# Fitting a minibinder to a ChsH2 zinc ribbon domain protein

The surface this binder covers is made mostly of loops and strands, with nonpolar patches interspersed with charged side chains and exposed backbone. It belongs to a ChsH2 rubredoxin-like zinc ribbon domain-containing protein from Actinomycetes, and the binder is a helical protein of 79 residues. All structures and binding outcomes here are computed predictions, not measurements.

Target, possibly one domain of the protein: MTMATHVSDTGLPGHLGLLPLTGRGRGLAPLVHPDNESFWNSIAAGELSLQRCGSCQTLRFPLAPVCHQCLSPEFTWEAIDTRGSVNVVIENARATDGMPRIGLEAPWPELTPYFTGAVDLDCGLRLPGRIVCDCGEVRSRGVRVRGVSLETTCDTRVHGFVHACVVGPFE

Starting binder: MDRYLRLLALRSSPEEAEEHVRRARQALRDGDVEALRELSKIFSPRLIFYILWHLSDDDEERAVIYFYFQFLFRSDDDQ

Backbone model:
């Protein structure tokens, strides 16, 4: 049984696509372009949606006007279960770790230590992002995390992932 | 030739495209942001991100590719 059913038209998000807005993050805003604008707008509104190819059903990442698998330009936006397991983590303990040049620019030095990496979403897609954890358990592969919408240095938001130590238990 | 390399070759040559990818991957491993910046002046950062992401077979490299190309080159001069 899936727990990812979207909760009601009253605007309360369910498990599917849910990215709770948090006050965490405060890193740089992502670069926005016309072909990824909808993705970032959804994240600012607390939802994770990705392109599902209209021909071969491949879930696309990075976002693209044509499918990397079959070249079809057809796709729909699909809300994605944001729960997953840590695949790889990079601990940025100093400004020169992981992201040597970008890590030297504000606000990144002030955020050290912080985690970046990739998460294996329950849908099967590996999605990169910031990983927020106060206890350090995310250093282990397989640790459960869930998606959130993180603050940036401006009025845009970025997806990230949190461990239960930040938001309490989840499935 | 990989179809992603053919996209780069449209703006150069097959030999130059392969060399650009090789240098970009070495720069990622070395943390050499200036080498990546020079490449992005030849091709858009989005095209390079897309190509390097799909050509990579290393999970840590993919995470680094994402962060460099999603947040690097924030200046208008580099877009």
């Amino acid at each position: 049984m899936t727990m990812a059913t979207h909760v009601s038209d009253t605007g309360l998000p369910g498990h599917l696509g849910l990215l709770p807005l948090t006050g965490r993050g405060r890193g740089l805003a992502p670069l926005v372009h016309p072909d990824n604008e909808s993705f970032w707008n959804s994240i600012a509104a607390g939802e994770l949606s990705l392109q599902r190819c209209g021909s071969c059903q491949t879930l696309r990442f990075p976002l693209a006007p044509v499918c990397h698998q079959c070249l079809s330009p057809e796709f729909t936006w699909e809300a994605i279960d944001t729960r997953g397991s840590v695949n790889v983590v990079i601990e940025n303990a100093r400004a020169t770790d992981g992201m040597p040049r970008i890590g030297l620019e504000a606000p990144w030095p002030e955020l050290t230590p912080y985690f970046t990496g990739a998460v294996d979403l329950d849908c099967g897609l590996r999605l990169p992002g910031r990983i927020v954890c106060d206890c350090g358990e995310v250093r282990s592969r397989g640790v459960r995390v869930r998606g959130v919408s993180l603050e940036t240095t401006c009025d845009t938001r970025v997806h990230g992932f949190v461990h239960a130590c930040v938001v309490g238990p989840f499935e | 030739m990989d179809r992603y390399l053919r996209l780069l070759a449209l703006r150069s040559s097959p030999e130059e495209a392969e060399e650009h990818v090789r240098r970009a991957r070495q720069a990622l491993r070395d943390g050499d942001v200036e080498a990546l910046r020079e490449l992005s002046k030849i091709f858009s950062p989005r095209l390079i991100f897309y190509i390097l992401w799909h050509l990579s077979d290393d999970d840590e490299e993919r995470a680094v590719i994402y962060f460099y190309f999603q947040f690097l080159f924030r200046s208008d001069d580099d877009q």

Each step makes substitutions in the baseline, the best binder so far.

## 1. F49R+E60Q+F73S

What happens when two phenylalanines turn polar and a glutamate loses its charge?

Result: The design is predicted to bind far worse. Originally, binder Phe49 rests on target Pro62, Glu60 lies against target Val88 and Ile90, and Phe73 grazes target Leu31. The variant cannot be placed reliably, so its contacts identify no culprit.

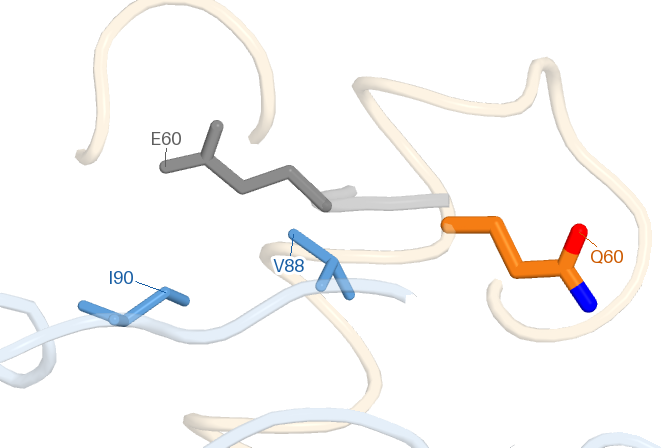
E60Q, overlaid on the earlier pose near target Val88 and Ile90, with the old side chain gray, the new one orange and target residues blue. Each close-up shows one of several predicted models, with close polar atoms joined by dashes; only those that persist from model to model count as bonds in the text.

## 2. L10R+Y50Q+A63I

How do a loop arginine, a glutamine in helix 4 and an isoleucine in helix 5 fare?

Result: The modelled interface improves, and this becomes the baseline. Binder Ala63 met only target Gly117, whereas isoleucine also reaches Ile90, Thr116 and Ala118, plausibly filling the space above a glycine. Binder position 50 trades target Ala64 for Pro62 and a hydrogen bond to the Leu63 backbone. Binder Arg10 makes no lasting contact, though the three contributions cannot be separated.

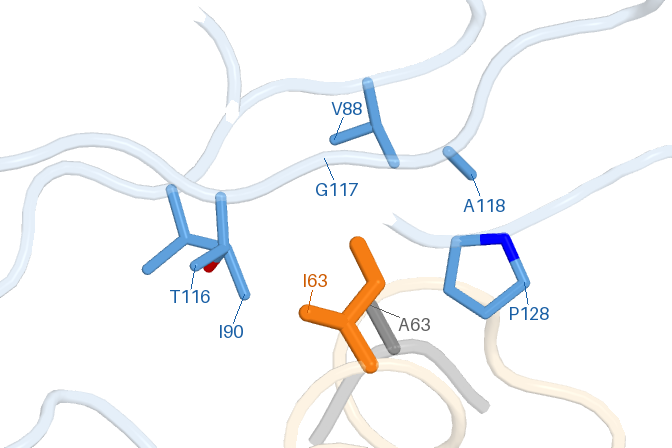
A63I with target Val88, Ile90, Thr116, Gly117, Ala118 and Pro128.

## 3. I63Y+V64W+Y66L

What if helix 5 gains two aromatic residues and gives up another?

Result: The predicted effect is strongly negative. In the baseline, Ile63 sits on the target's strands, Val64 meets target Met99, and Tyr66 meets target Phe61 and Pro128. No dependable arrangement emerges afterward, perhaps because of crowding or the missing Tyr66 ring.

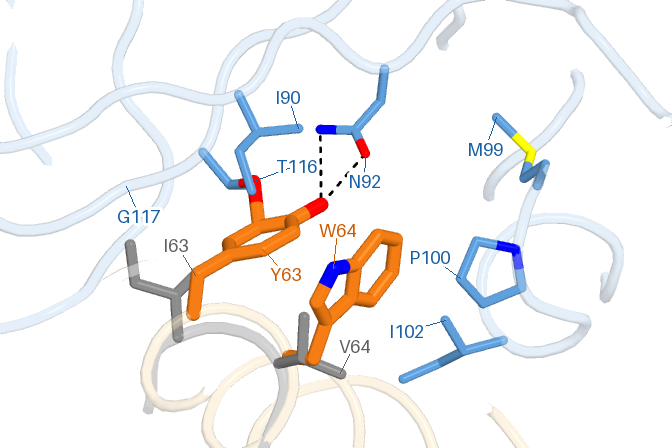
I63Y+V64W near target Ile90, Met99, Ile102 and Gly117.

## 4. V64K

What does a long, charged side chain do at position 64?

Result: Predicted binding is about the same, and valine stays. Lysine keeps the contact with target Met99 and adds Ile90 and Gly98. Its hydrocarbon stem probably stands in for valine.

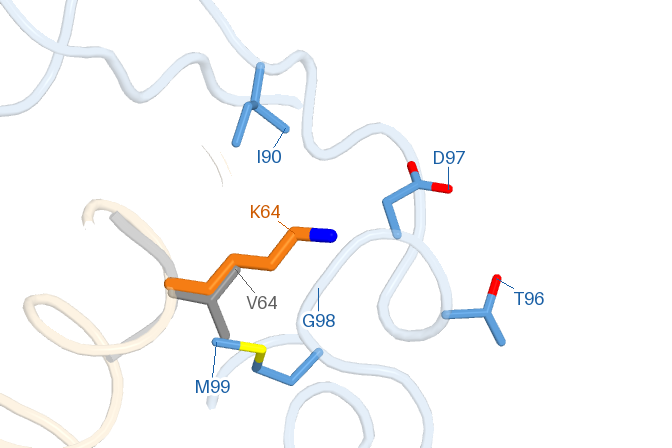
V64K beside target Ile90, Gly98 and Met99.

## 5. Q70N

Does shortening this helix 5 amide by one carbon matter?

Result: The predicted effect is neutral, so the baseline stands. Both residues hydrogen-bond to target Leu31 backbone to backbone, a link that needs no particular side-chain length.

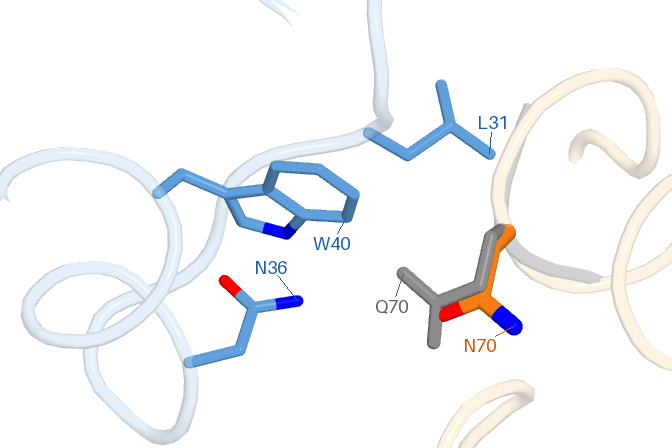
Q70N with target Leu31, Asn36 and Trp40.

## 6. R29W+H54D+R74V

What follows when two arginines turn hydrophobic and a helix 4 histidine turns acidic?

Result: The modelled interface deteriorates. Binder His54 lay against target Pro62 and His68, while aspartate only skims His68. Binder position 29 loses a faint touch on target Arg101, and position 74 still meets target Leu31. Losing the histidine ring is a plausible cause, but it is not tested alone.

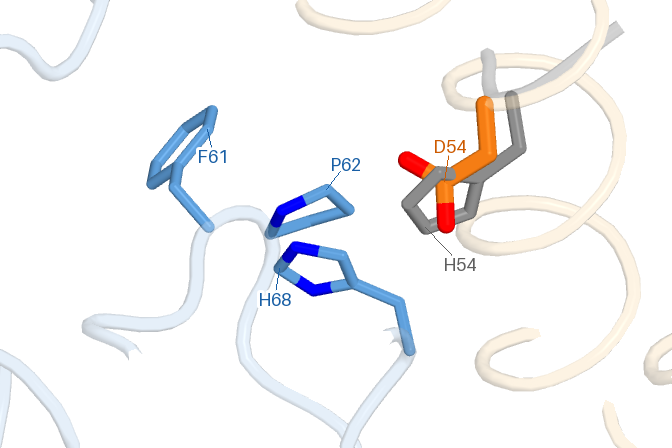
H54D with target Phe61, Pro62 and His68.

## 7. Y4F+Y68I+Q70E

How does the binder respond to replacing two tyrosines and making position 70 acidic?

Result: Predicted binding hardly moves, and nothing is carried forward. In helix 1, Tyr4 covered target Val66, Cys67, His68 and Leu71, of which phenylalanine keeps only His68. Binder position 68 loosens from target Ile102, but Glu70 gains a hydrogen bond to target Asn36 and contact with Trp40. Gains and losses may cancel.

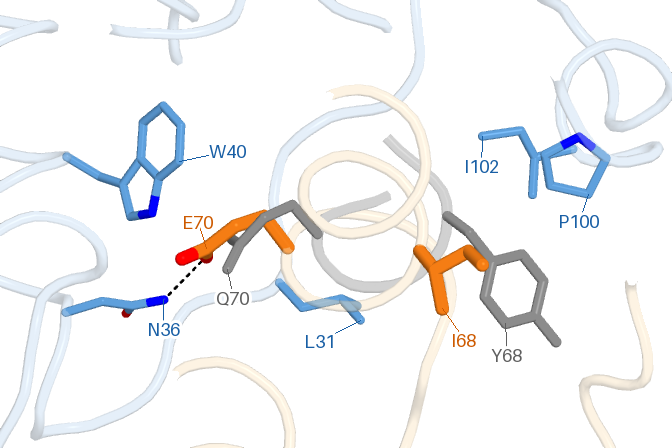
Y68I+Q70E with target Leu31, Asn36, Trp40, Pro100 and Ile102.

## 8. Y68F

What comes of removing just the hydroxyl from this helix 5 tyrosine?

Result: The substitution is computed to be favorable and joins the baseline. Tyrosine leaned on target Ile102, whereas phenylalanine only brushes target Met99. The contacts do not explain the gain.

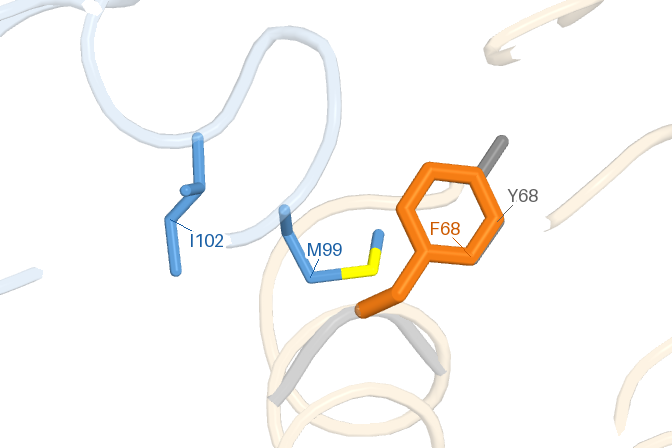
Y68F near target Met99 and Ile102.

## 9. F49Q

How does an amide compare with the ring at position 49 of helix 4?

Result: The variant is predicted to bind worse. Phenylalanine covers target Pro62, while glutamine finds no stable partner. Aromatic faces pair well with proline rings, which is probably what is lost.

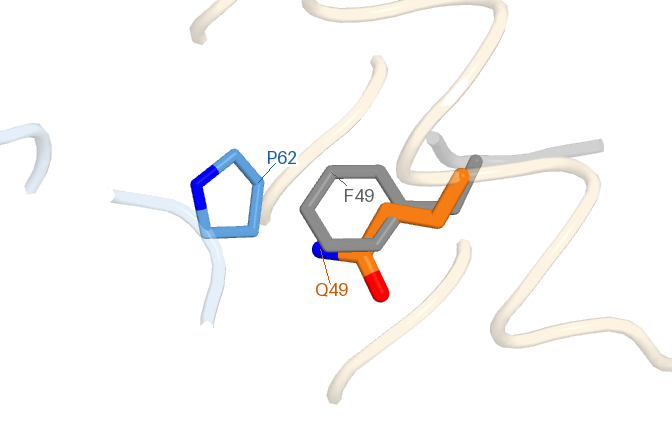
F49Q beside target Pro62.

## 10. V64A

What if position 64 gets smaller?

Result: The predicted effect is negative. Alanine still touches target Met99, though the binder's distant N-terminal region sheds some contacts. Since lysine was tolerated, alanine may simply offer too little nonpolar surface.

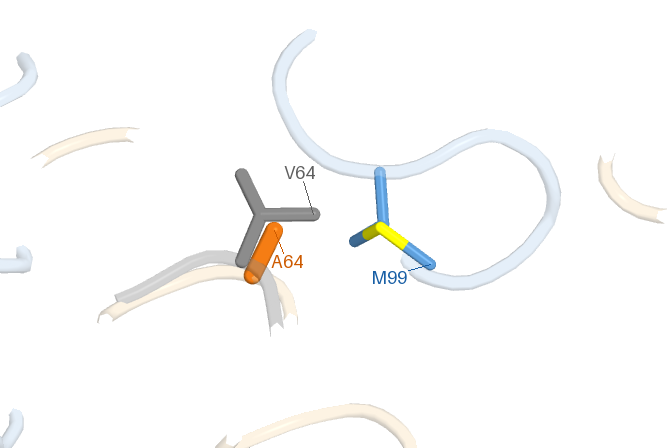
V64A beside target Met99.

## 11. F49K

And how does lysine fare at position 49?

Result: The modelled interface deteriorates sharply. Contact with target Pro62 disappears, and binder Arg62 now lies near the like-charged target Arg126. Glutamine, lysine and, in combination, arginine all suggest that this site prefers a nonpolar ring.

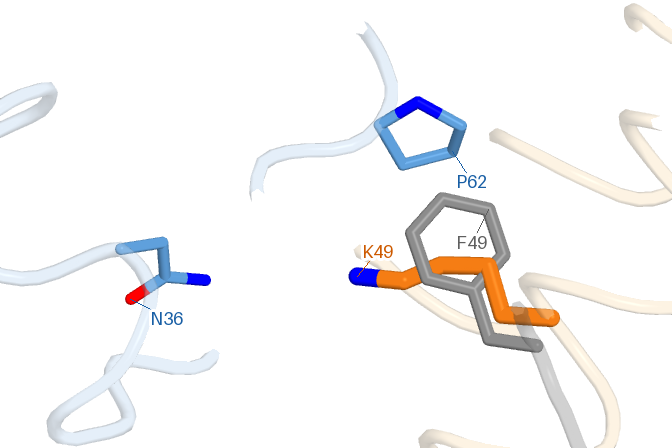
F49K with target Asn36 and Pro62.

## 12. Q70T

What does a short, branched polar residue do at position 70?

Result: It is computed to be unfavorable. Threonine retains target Trp40 and the backbone link to Leu31, and adds Pro30, but loses glutamine's additional hydrogen bond to Leu31. Asparagine and glutamate were tolerated earlier without that bond, so threonine's branching, awkward in a helix, may matter more.

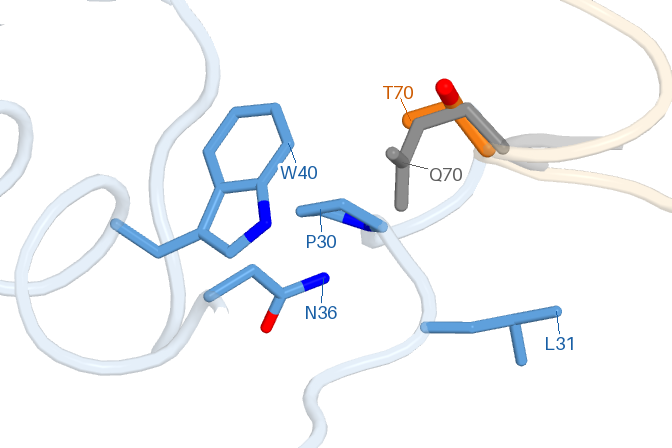
Q70T with target Pro30, Leu31, Asn36 and Trp40.

## 13. R46L

What happens when a helix 4 arginine becomes leucine?

Result: Binding is predicted to be worse. Binder Arg46 forms a salt bridge with target Asp35. Leucine still reaches that aspartate but cannot balance its charge, the likely cost.

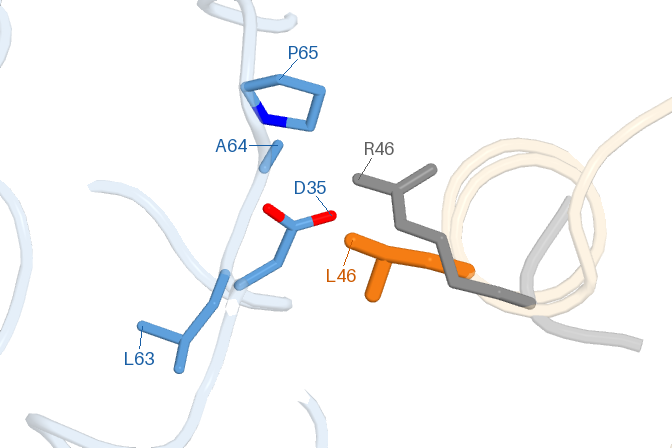
R46L with target Asp35, Leu63, Ala64 and Pro65.

## 14. L72G

What is the effect of removing a side chain at the end of helix 5?

Result: The modelled interface deteriorates. Leucine rests against target Ile102, while glycine only grazes target Leu104 and Glu105. Binder Phe68 and Phe71 pick up contacts, apparently too little to offset lost packing or a more flexible helix.

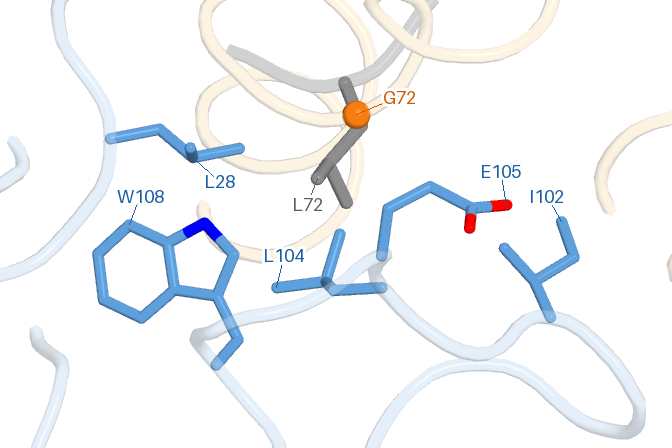
L72G with target Leu28, Ile102, Leu104, Glu105 and Trp108.

## 15. R46H+E60W+V64L

How do rings in place of two charges fare alongside a leucine at position 64?

Result: The combination is computed to be unfavorable. Binder His46 touches target His33 and Asp35 without the salt bridge. Binder Trp60 keeps target Ile90 but loses Val88, and Leu64 still meets target Met99. The missing bridge echoes step 13, though any of the substitutions could contribute.

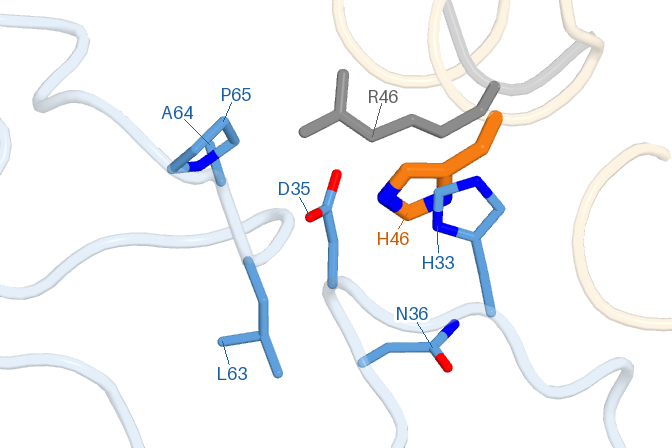
R46H near target His33, Asp35 and Asn36.

## 16. F67Y+Q70Y+F71M

What do two tyrosines and a methionine do along helix 5?

Result: The design is predicted to bind far worse. Binder Tyr67 gains a hydrogen bond to the backbone of target Arg130, but Tyr70 loses the hydrogen bonds to target Leu31. Binder Met71 keeps target Pro30 and Val158 while releasing Leu28 and Ala29. A loosened hold on that target loop is a reasonable explanation, with no single substitution isolated.

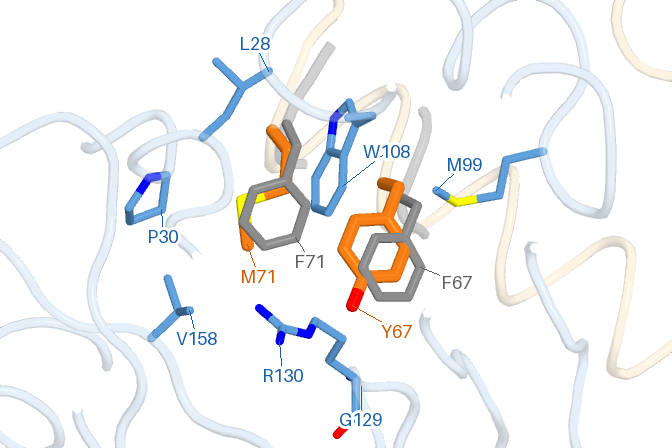
F67Y+F71M near target Leu28, Pro30, Trp108, Arg130 and Val158.

## What the target wants

The best design comes from step 8, carries L10R+Y50Q+A63I+Y68F, and is predicted to bind far better than the start, with a confidently modelled interface.

Final binder: MDRYLRLLARRSSPEEAEEHVRRARQALRDGDVEALRELSKIFSPRLIFQILWHLSDDDEERIVIYFFFQFLFRSDDDQ

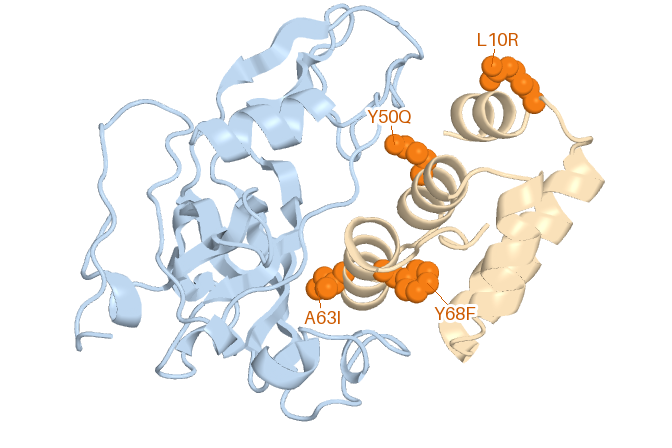
The final complex, with the target pale blue, the binder pale orange and side chains that differ from the start as orange spheres.

On binder helix 4, the predictions favor an aromatic ring at 49 against target Pro62 and an arginine at 46 paired with target Asp35. Binder Gln50, Trp53 and His54 also gather around that proline, with Gln50 bonding to the neighboring backbone.

On helix 5, they favor isoleucine at 63 over target Gly117, although it arrived with other substitutions. They also favor more than a methyl at 64, phenylalanine over tyrosine at 68, an unbranched polar residue at 70 that preserves the backbone link to target Leu31, and leucine over glycine at 72. Binder Tyr66, Phe67 and Phe71 supply broad aromatic contact, but none is tested alone.

The predictions argue against polar or charged residues at 49, losing the charge at 46, trimming 64 or 72, threonine at 70, and rearranging several bulky residues of helix 5 at once.